# A nanobody against a LytTR-type domain, swap by swap

How do you grip a surface that is part grease and part bare backbone? That is the problem posed by our target, an HTH LytTR-type domain-containing protein from an unclassified Flavihumibacter. The site combines hydrophobic helical side chains, a strand edge and the end of the chain, so a binder must cover nonpolar surface while satisfying the polar groups beside it. Every structure here is computed, and every verdict on binding is a prediction rather than a measurement.

Here is the target: MDTALVLLCIQRRLHKINVQEILFLKASGRYCTLHTDSKKIKMLLNLGKLSQQLPARHFSRVHRGYLVAWEKIKQITSKWILIGNEKIPLTRGGRKILFQLLSC

And here is the starting nanobody: QVQLVESGGGSVQPGGSLRLSCVVSGYTIISLRIGWFRQVPGKGLEWVSGIRGSTGKTYYADSVKGRFTISQDNAKNTVYLQMNSLKPEDTAMYYCAAVKRLEGDRSGDLYWGKGTQVTVSS

A model of the two together, with the target as the first chain:
Amino acid sequence: MDTALVLLCIQRRLHKINVQEILFLKASGRYCTLHTDSKKIKMLLNLGKLSQQLPARHFSRVHRGYLVAWEKIKQITSKWILIGNEKIPLTRGGRKILFQLLSC
Amino acid sequence: QVQLVESGGGSVQPGGSLRLSCVVSGYTIISLRIGWFRQVPGKGLEWVSGIRGSTGKTYYADSVKGRFTISQDNAKNTVYLQMNSLKPEDTAMYYCAAVKRLEGDRSGDLYWGKGTQVTVSS
């Protein structure tokens, strides 16, 4: 099925984002930061509302403050995942999904 | 570099069966932990089944126990998921994933296949 492009209007600028380039979203107070391979885009939206606007098939909520493109995860431990150059902590929910494979 | 290629997806009627294959190259499955995940459109990722390559021990999510069987063929470096008694709720993109365990910390490099579609509908 076709890769979705998302148009985000941030500070009166349109950003055309290929969903395949998104690594993760991080909650930062009232803002959410979208991280791609090349840039970070700060948005005045909470993580929950933004996640509803993204195709859910590519993303997993591994931490209350993070929504990650699970296909982009490079390494996994019982405590964190590595995506891009960032270690994102796992909570019980994220471990329930991914930790099963590590426990095998 | 470890690579995973899934195959065997398709369309079946409820009650039908499919067998998925995950062919692994670049590393032996005997030293990997391998499993299947699935993603329903509009929903999150769900773990389905896993096998420890070194022992052959198998693991299943409650939603598939008794219906799905994971197995390995070491000579072909391949993991299979036999899916029986399929239901519409099993409709999803199915992904093979493997962990190549790193020393010491119960950590591992994670590798994903590109997925194979399973569709269960009347």

Numbering runs sequentially along each chain, with no antibody scheme. All swaps are in the binder, and each variant is compared with the parent, the best design so far.

At the outset, the binder's framework covers the target's W70, I97 and L101. CDR3 runs along the target strand from K74 to T77, while CDR1 and CDR2 meet the target's tail around L102 and C104.

## D109->N and L110->P

Next to the parent, the variant with D109->N and L110->P is predicted to bind far worse. In the parent's CDR3, D109 hydrogen-bonds to target Q75, while L110 rests on target I73 and pairs its backbone with target K74. The variant has no reliable pose. Proline lacks an amide hydrogen and suits strand pairing poorly, so it is a plausible culprit.

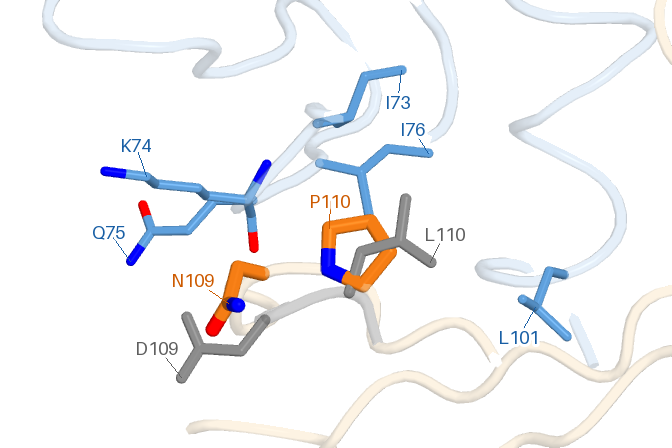
L110->P and D109->N, overlaid on the parent's pose near target I73 to I76, with old side chains gray, new ones orange and target residues blue. Throughout, dashed lines are the polar contacts of just the one model drawn; the text follows the consensus of the predictions, so the two can differ.

## I51->L, A98->V, G108->I and L110->M

Assuming the binder acquires I51->L, A98->V, G108->I and L110->M, the complex is expected to be far less stable. The parent's I51 in CDR2 and A98 in CDR3 only graze the target, but G108 bonds backbone to backbone with target I76. Reshaping both 108 and 110 may disturb the strand pairing, though no dependable pose emerges to show it.

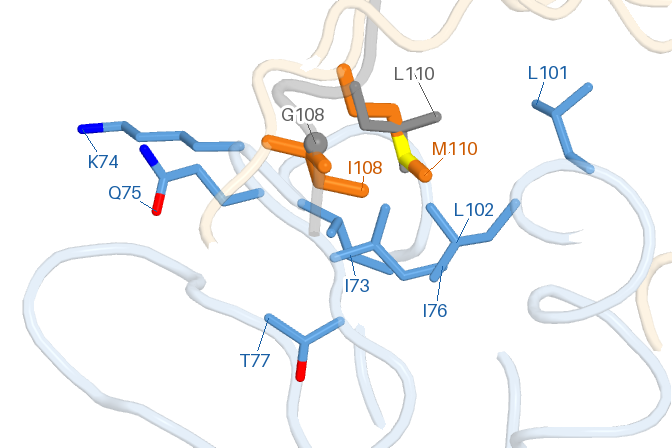
L110->M and G108->I, overlaid on the parent's pose near target I73 to T77.

## R33->H, I51->E, G108->A and L110->R

With R33->H, I51->E, G108->A and L110->R, predicted affinity falls steeply. The parent's R33, in CDR1, hydrogen-bonds to the backbone of target L102 and C104. Histidine has less reach, and arginine at 110 brings charge to the greasy target I73. Either could hurt, but the model cannot place this variant with confidence.

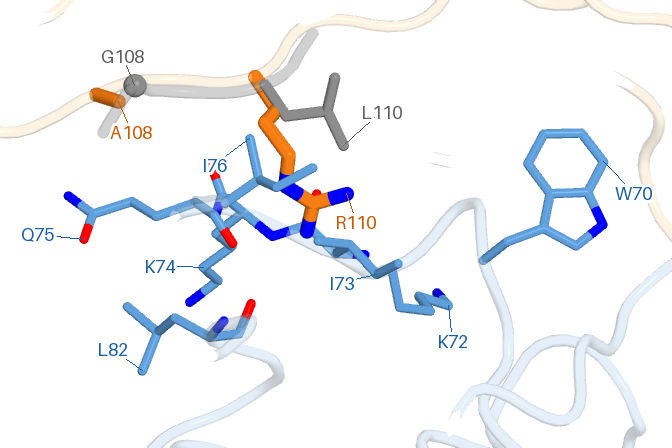
L110->R and G108->A, overlaid on the parent's pose near target W70 and I73 to I76.

## R33->W, G35->F and R52->M

Now we evaluate R33->W, G35->F and R52->M, and the result is modelled as a far looser binder. The parent's R52, in CDR2, joins R33 in bonding to the backbone of target C104, while G35 in CDR1 skims target L101. No trustworthy pose remains. Presumably, hydrophobic bulk is a poor substitute for those arginines at a polar chain end.

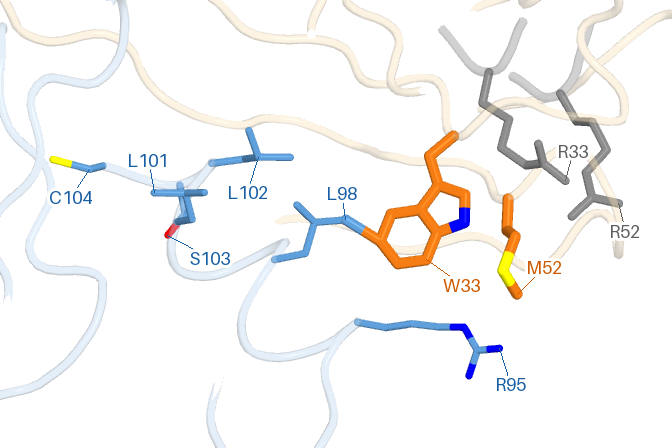
R33->W and R52->M beside target L101 to C104.

## Y59->K, R106->D and L110->I

Introduced into the parent, Y59->K, R106->D and L110->I produce a predicted gain in binding. In CDR2, tyrosine 59 only leans on target C104; lysine keeps that contact and adds hydrogen bonds to target Q100 and S103. In CDR3, I110 keeps the backbone pairing and extends its packing from target I73 to K74 and I76. Position 106 stays peripheral. We cannot divide the credit, and this variant becomes the parent.

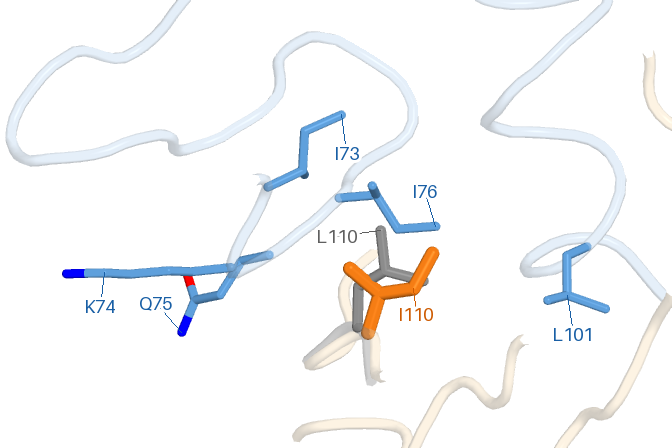
L110->I beside target I73 to I76.

## R33->S, G50->D, A97->E and V99->G

The prediction for R33->S, G50->D, A97->E and V99->G is severely impaired binding. The parent's G50 in CDR2 and A97 in CDR3 lie near target L101, and V99 packs against it. There is no credible new pose, but adding acids beside a leucine while stripping its hydrophobic cover is likely to be costly.

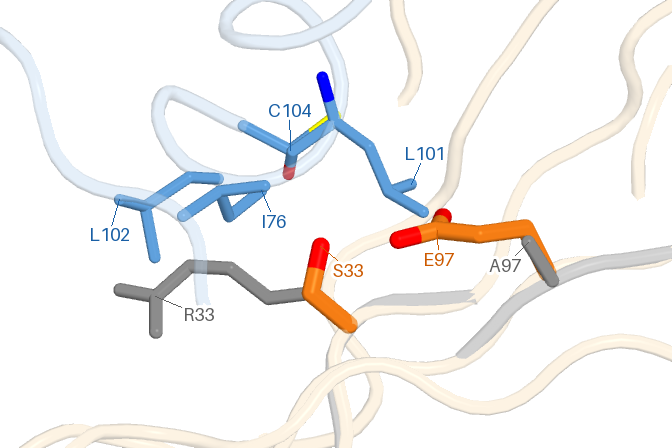
R33->S and A97->E, overlaid on the parent's pose near target L101, L102 and C104.

## G35->N, I51->V, S107->A and D109->E

Compared with the parent, the variant carrying G35->N, I51->V, S107->A and D109->E binds worse in the model. N35 gains packing on target L101 and C104, and position 51 stays marginal. But in CDR3, A107 loses serine's hold on target T77, and E109 loses the hydrogen bond to target Q75. Some framework packing on target I97 and L98 also goes. The losses apparently outweigh the gains.

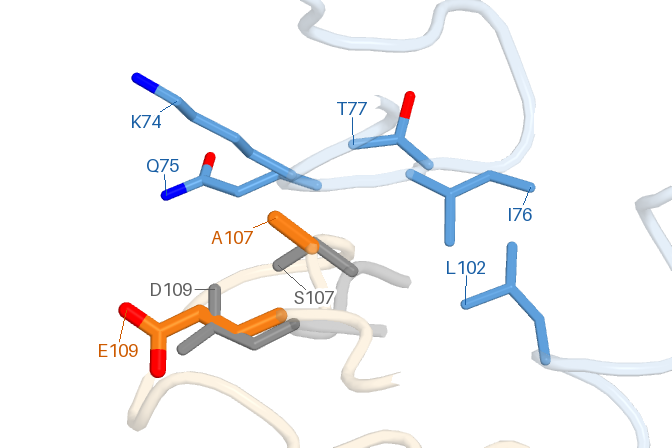
S107->A and D109->E beside target K74 to T77.

## I29->L, I34->V, D106->Y and I110->L

If the binder acquires I29->L, I34->V, D106->Y and I110->L, the complex is predicted to be about as stable as before. Positions 29 and 34 in CDR1, and 106 in CDR3, have little or no target contact either way. L110 gives up the extra packing but keeps target I73 and the backbone bond. This hints that K59 drove the earlier gain. We keep the parent.

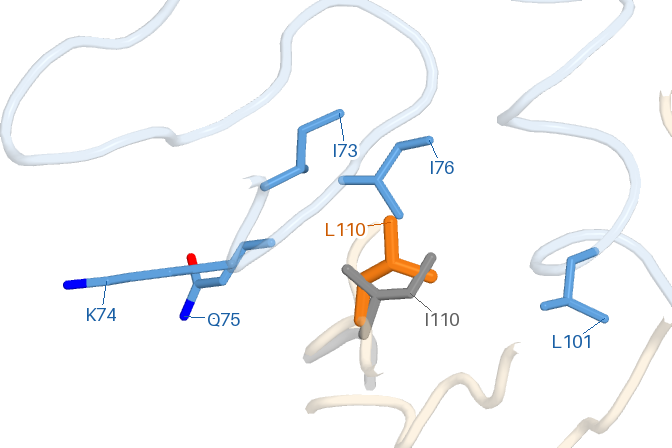
I110->L beside target I73 to I76.

## R33->K and I51->M

Modify the binder through R33->K and I51->M, and its computed affinity rises. K33 keeps the backbone bond and packing at target L102 but lets go of target C104. M51, like the isoleucine, merely brushes that cysteine. The contacts do not explain the gain. Both swaps go into the new parent.

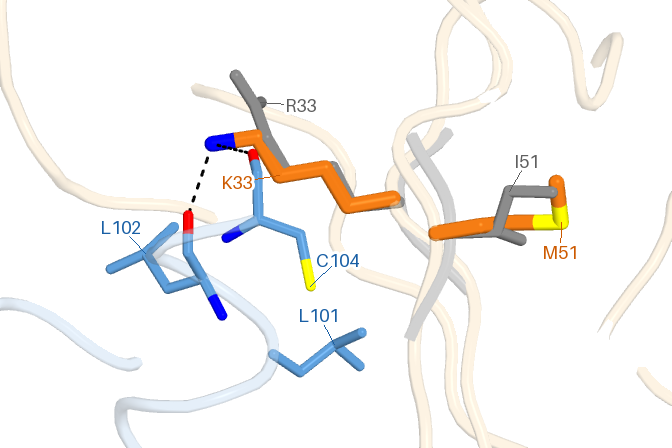
R33->K and I51->M beside target L101, L102 and C104.

## G35->S, G50->N and A97->V

Here we test G35->S, G50->N and A97->V, and get a far looser predicted binder. All three positions start with only glancing contact at target L101. S35 stays marginal, N50 bonds to the backbone of target Q100, and V97 packs on target L101. Yet K33 shifts from target L102 to S103, and R52 loses its bond to target C104. Filling this space seems to displace the target's tail.

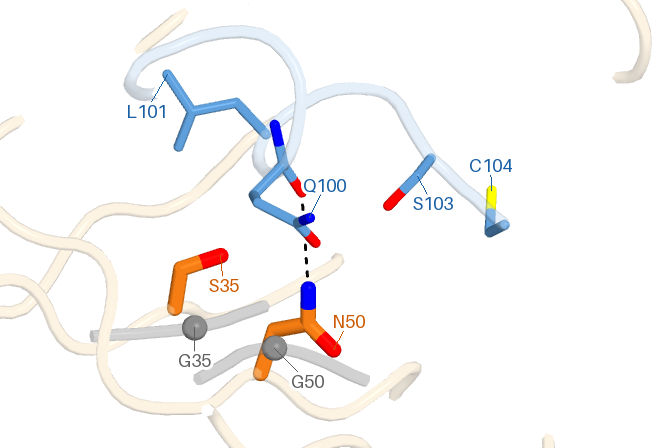
G50->N and G35->S beside target Q100, L101, S103 and C104.

## K33->D, G35->H and L102->F

Placed in the parent, K33->D, G35->H and L102->F produce a large predicted loss in binding. H35 now packs on target L101, and the binder's F102, in CDR3, on target Q75. But D33 loses lysine's bond to target L102, as you might expect of an acid facing backbone carbonyls. R52 also loses its bond to target C104, and I110 slips off target I73.

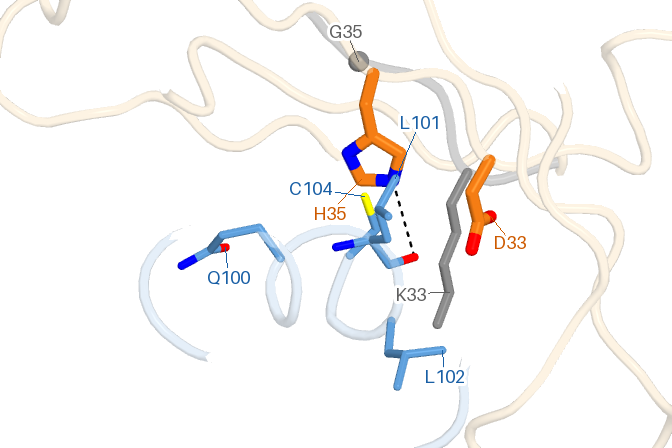
K33->D and G35->H beside target Q100 to L102 and C104.

## K33->N and L102->T

For K33->N and L102->T, the model reports essentially unaltered binding. N33 hydrogen-bonds to the backbone of both target L101 and L102, and its packing moves to target L101. The binder's residue 102 goes from grazing target Q75 to no lasting contact. A neutral amide can apparently stand in for lysine here. The parent stays.

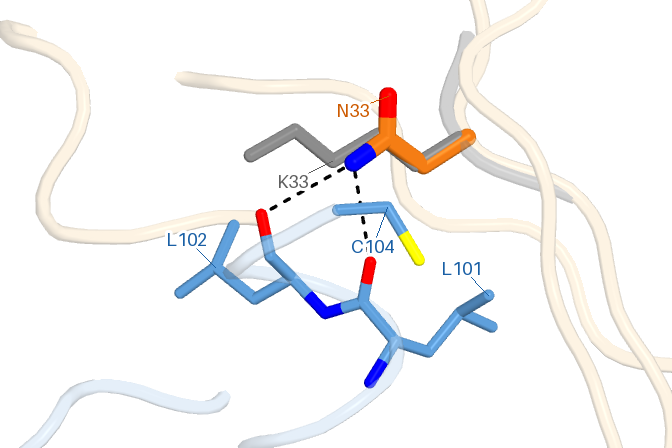
K33->N beside target L101, L102 and C104.

## S31->N, K33->N and L102->T

Beside the parent, the variant with S31->N, K33->N and L102->T is predicted to bind about equally well. N33 makes the same bonds we just saw. The added swap, at 31 in CDR1, has no stable target contact before or after, which fits its lack of effect. The parent is unchanged.

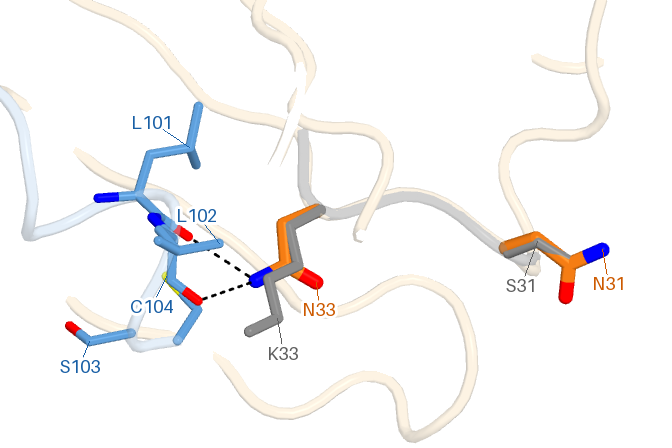
K33->N and S31->N, shown with target L101 to C104.

## G35->L, D106->R and S107->K

Assuming G35->L, D106->R and S107->K, the modelled complex is far less stable. R106 remains peripheral, and K107 still rests on target T77. L35, however, presses on target Q100 and L101, while K33 leaves target L102 for Q100 and S103, and K59 loses its bond to target S103. Crowding at 35 may be rearranging the tail contacts.

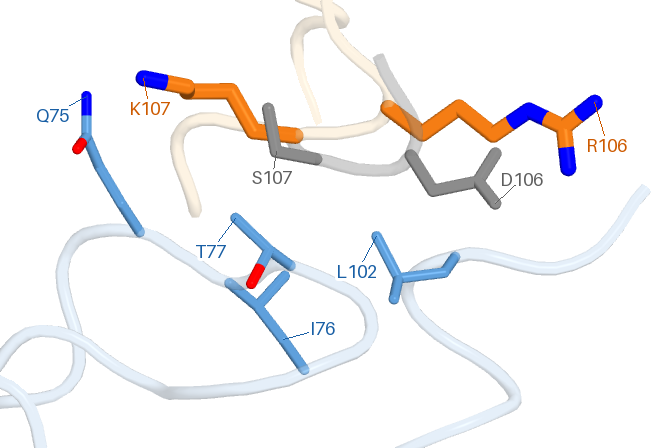
S107->K and D106->R beside target Q75 to T77 and L102.

## K33->N, L102->T, E103->P and D105->K

With K33->N, L102->T, E103->P and D105->K, predicted affinity rises. The first two swaps alone were neutral, so the difference points to the CDR3 pair at 103 and 105. Neither position holds the target, before or after. N33 again bonds to target L101 and L102, and new contacts appear in the framework: Q39 with target H58, P41 with target R57, and G42 with target A56. Perhaps a stiffer, less acidic loop seats the binder differently. This becomes the parent.

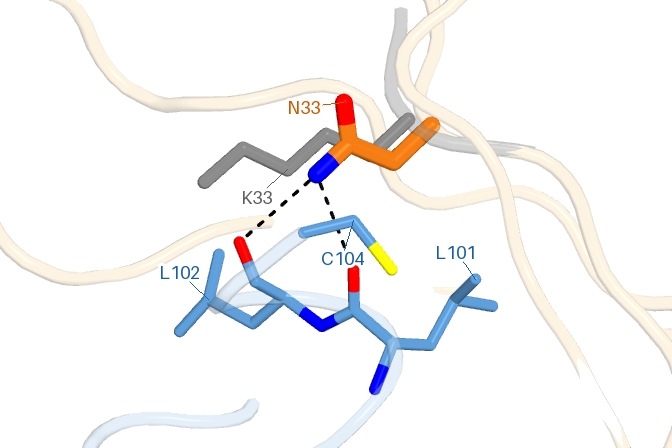
K33->N beside target L101, L102 and C104.

## G35->F, R52->N, D106->F and S107->F

Under evaluation now are G35->F, R52->N, D106->F and S107->F, which give a far looser binder in the prediction. In this parent, D106 packs on target F99 and S107 on target T77. The aromatic rings may not fit, and asparagine at 52 may fall short of target C104. Without a convincing pose, we cannot tell.

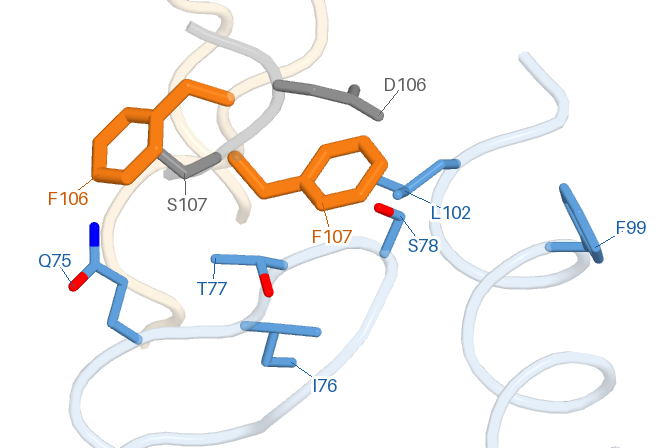
S107->F and D106->F beside target Q75 to S78, F99 and L102.

## R52->E, V99->Y and D106->K

Brought into the parent, R52->E, V99->Y and D106->K produce a large computed loss in binding. Y99 covers target L101 and L102 just as valine does. But E52 forfeits the bond to target C104, plausibly because an acid cannot donate as arginine does. K106 leaves target F99, and the recent contacts of P41 and G42 disappear.

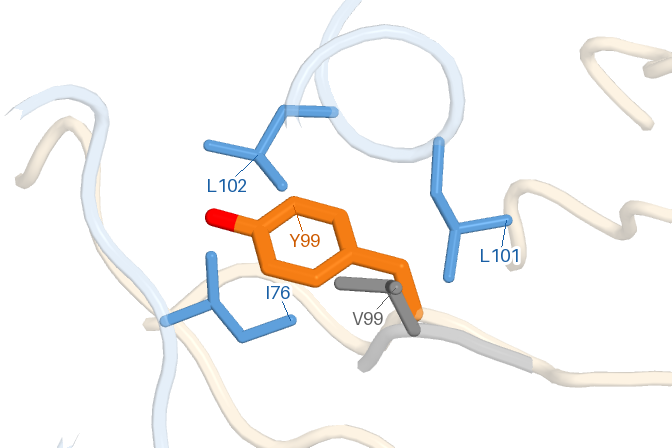
V99->Y beside target I76, L101 and L102.

## G35->M and G108->R

The model's verdict on G35->M and G108->R is severely impaired binding. M35 adds packing on target Q100, L101 and C104. R108 keeps the backbone bond to target I76 and reaches over to bond with target L102. Meanwhile, N33 loses its bonds to target L101 and L102. Both larger side chains seem to intrude where N33 works.

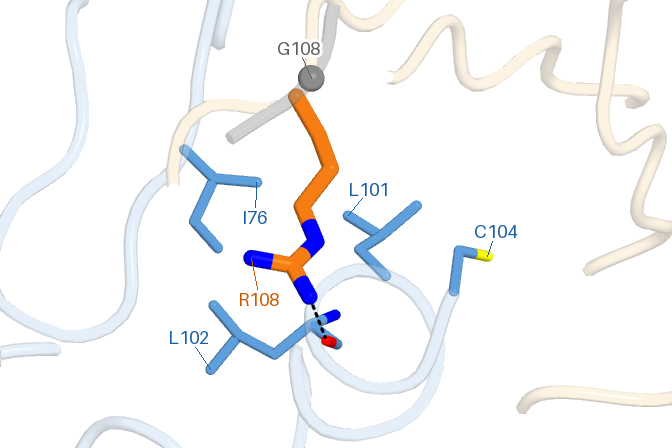
G108->R beside target I76, L101, L102 and C104.

## The resulting design

The overall best carries R33->N, I51->M, Y59->K, L102->T, E103->P, D105->K, R106->D and L110->I. It is predicted to bind far better than the start, with a confidently modelled interface.

Its sequence is: QVQLVESGGGSVQPGGSLRLSCVVSGYTIISLNIGWFRQVPGKGLEWVSGMRGSTGKTKYADSVKGRFTISQDNAKNTVYLQMNSLKPEDTAMYYCAAVKRTPGKDSGDIYWGKGTQVTVSS

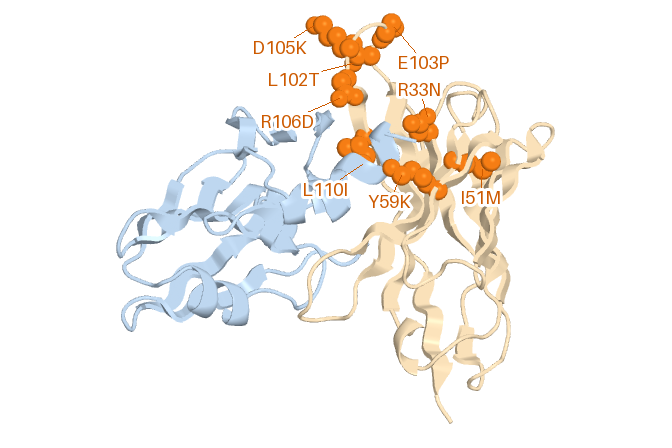
The whole final complex, with the target pale blue, the binder pale orange and side chains that differ from the start as orange spheres.

## What this target wants

The predictions favor a hydrophobic center. The binder's F37, L45, W47, Y95, V99 and W112 cover the target patch formed by W70, I97, L98, L101 and L102, although of these binder positions only 99 was varied.

At the target's tail, they favor hydrogen-bond donors: asparagine or lysine at binder position 33, arginine at 52 and lysine at 59. Along the target's strand, they favor intact backbone pairing through G108 and an isoleucine or leucine at 110, flanked by S107 and D109. Proline at 103 and lysine at 105 appear to help indirectly, as a pair.

What should you avoid? Every variant that replaces the binder's G35, G50, G108 or R52 is predicted to bind worse, though those swaps always come with others. Acids facing the target's tail or L101 also look unfavorable. Above all, the predictions favor leaving room around target L101, because added packing there repeatedly comes with the loss of existing hydrogen bonds.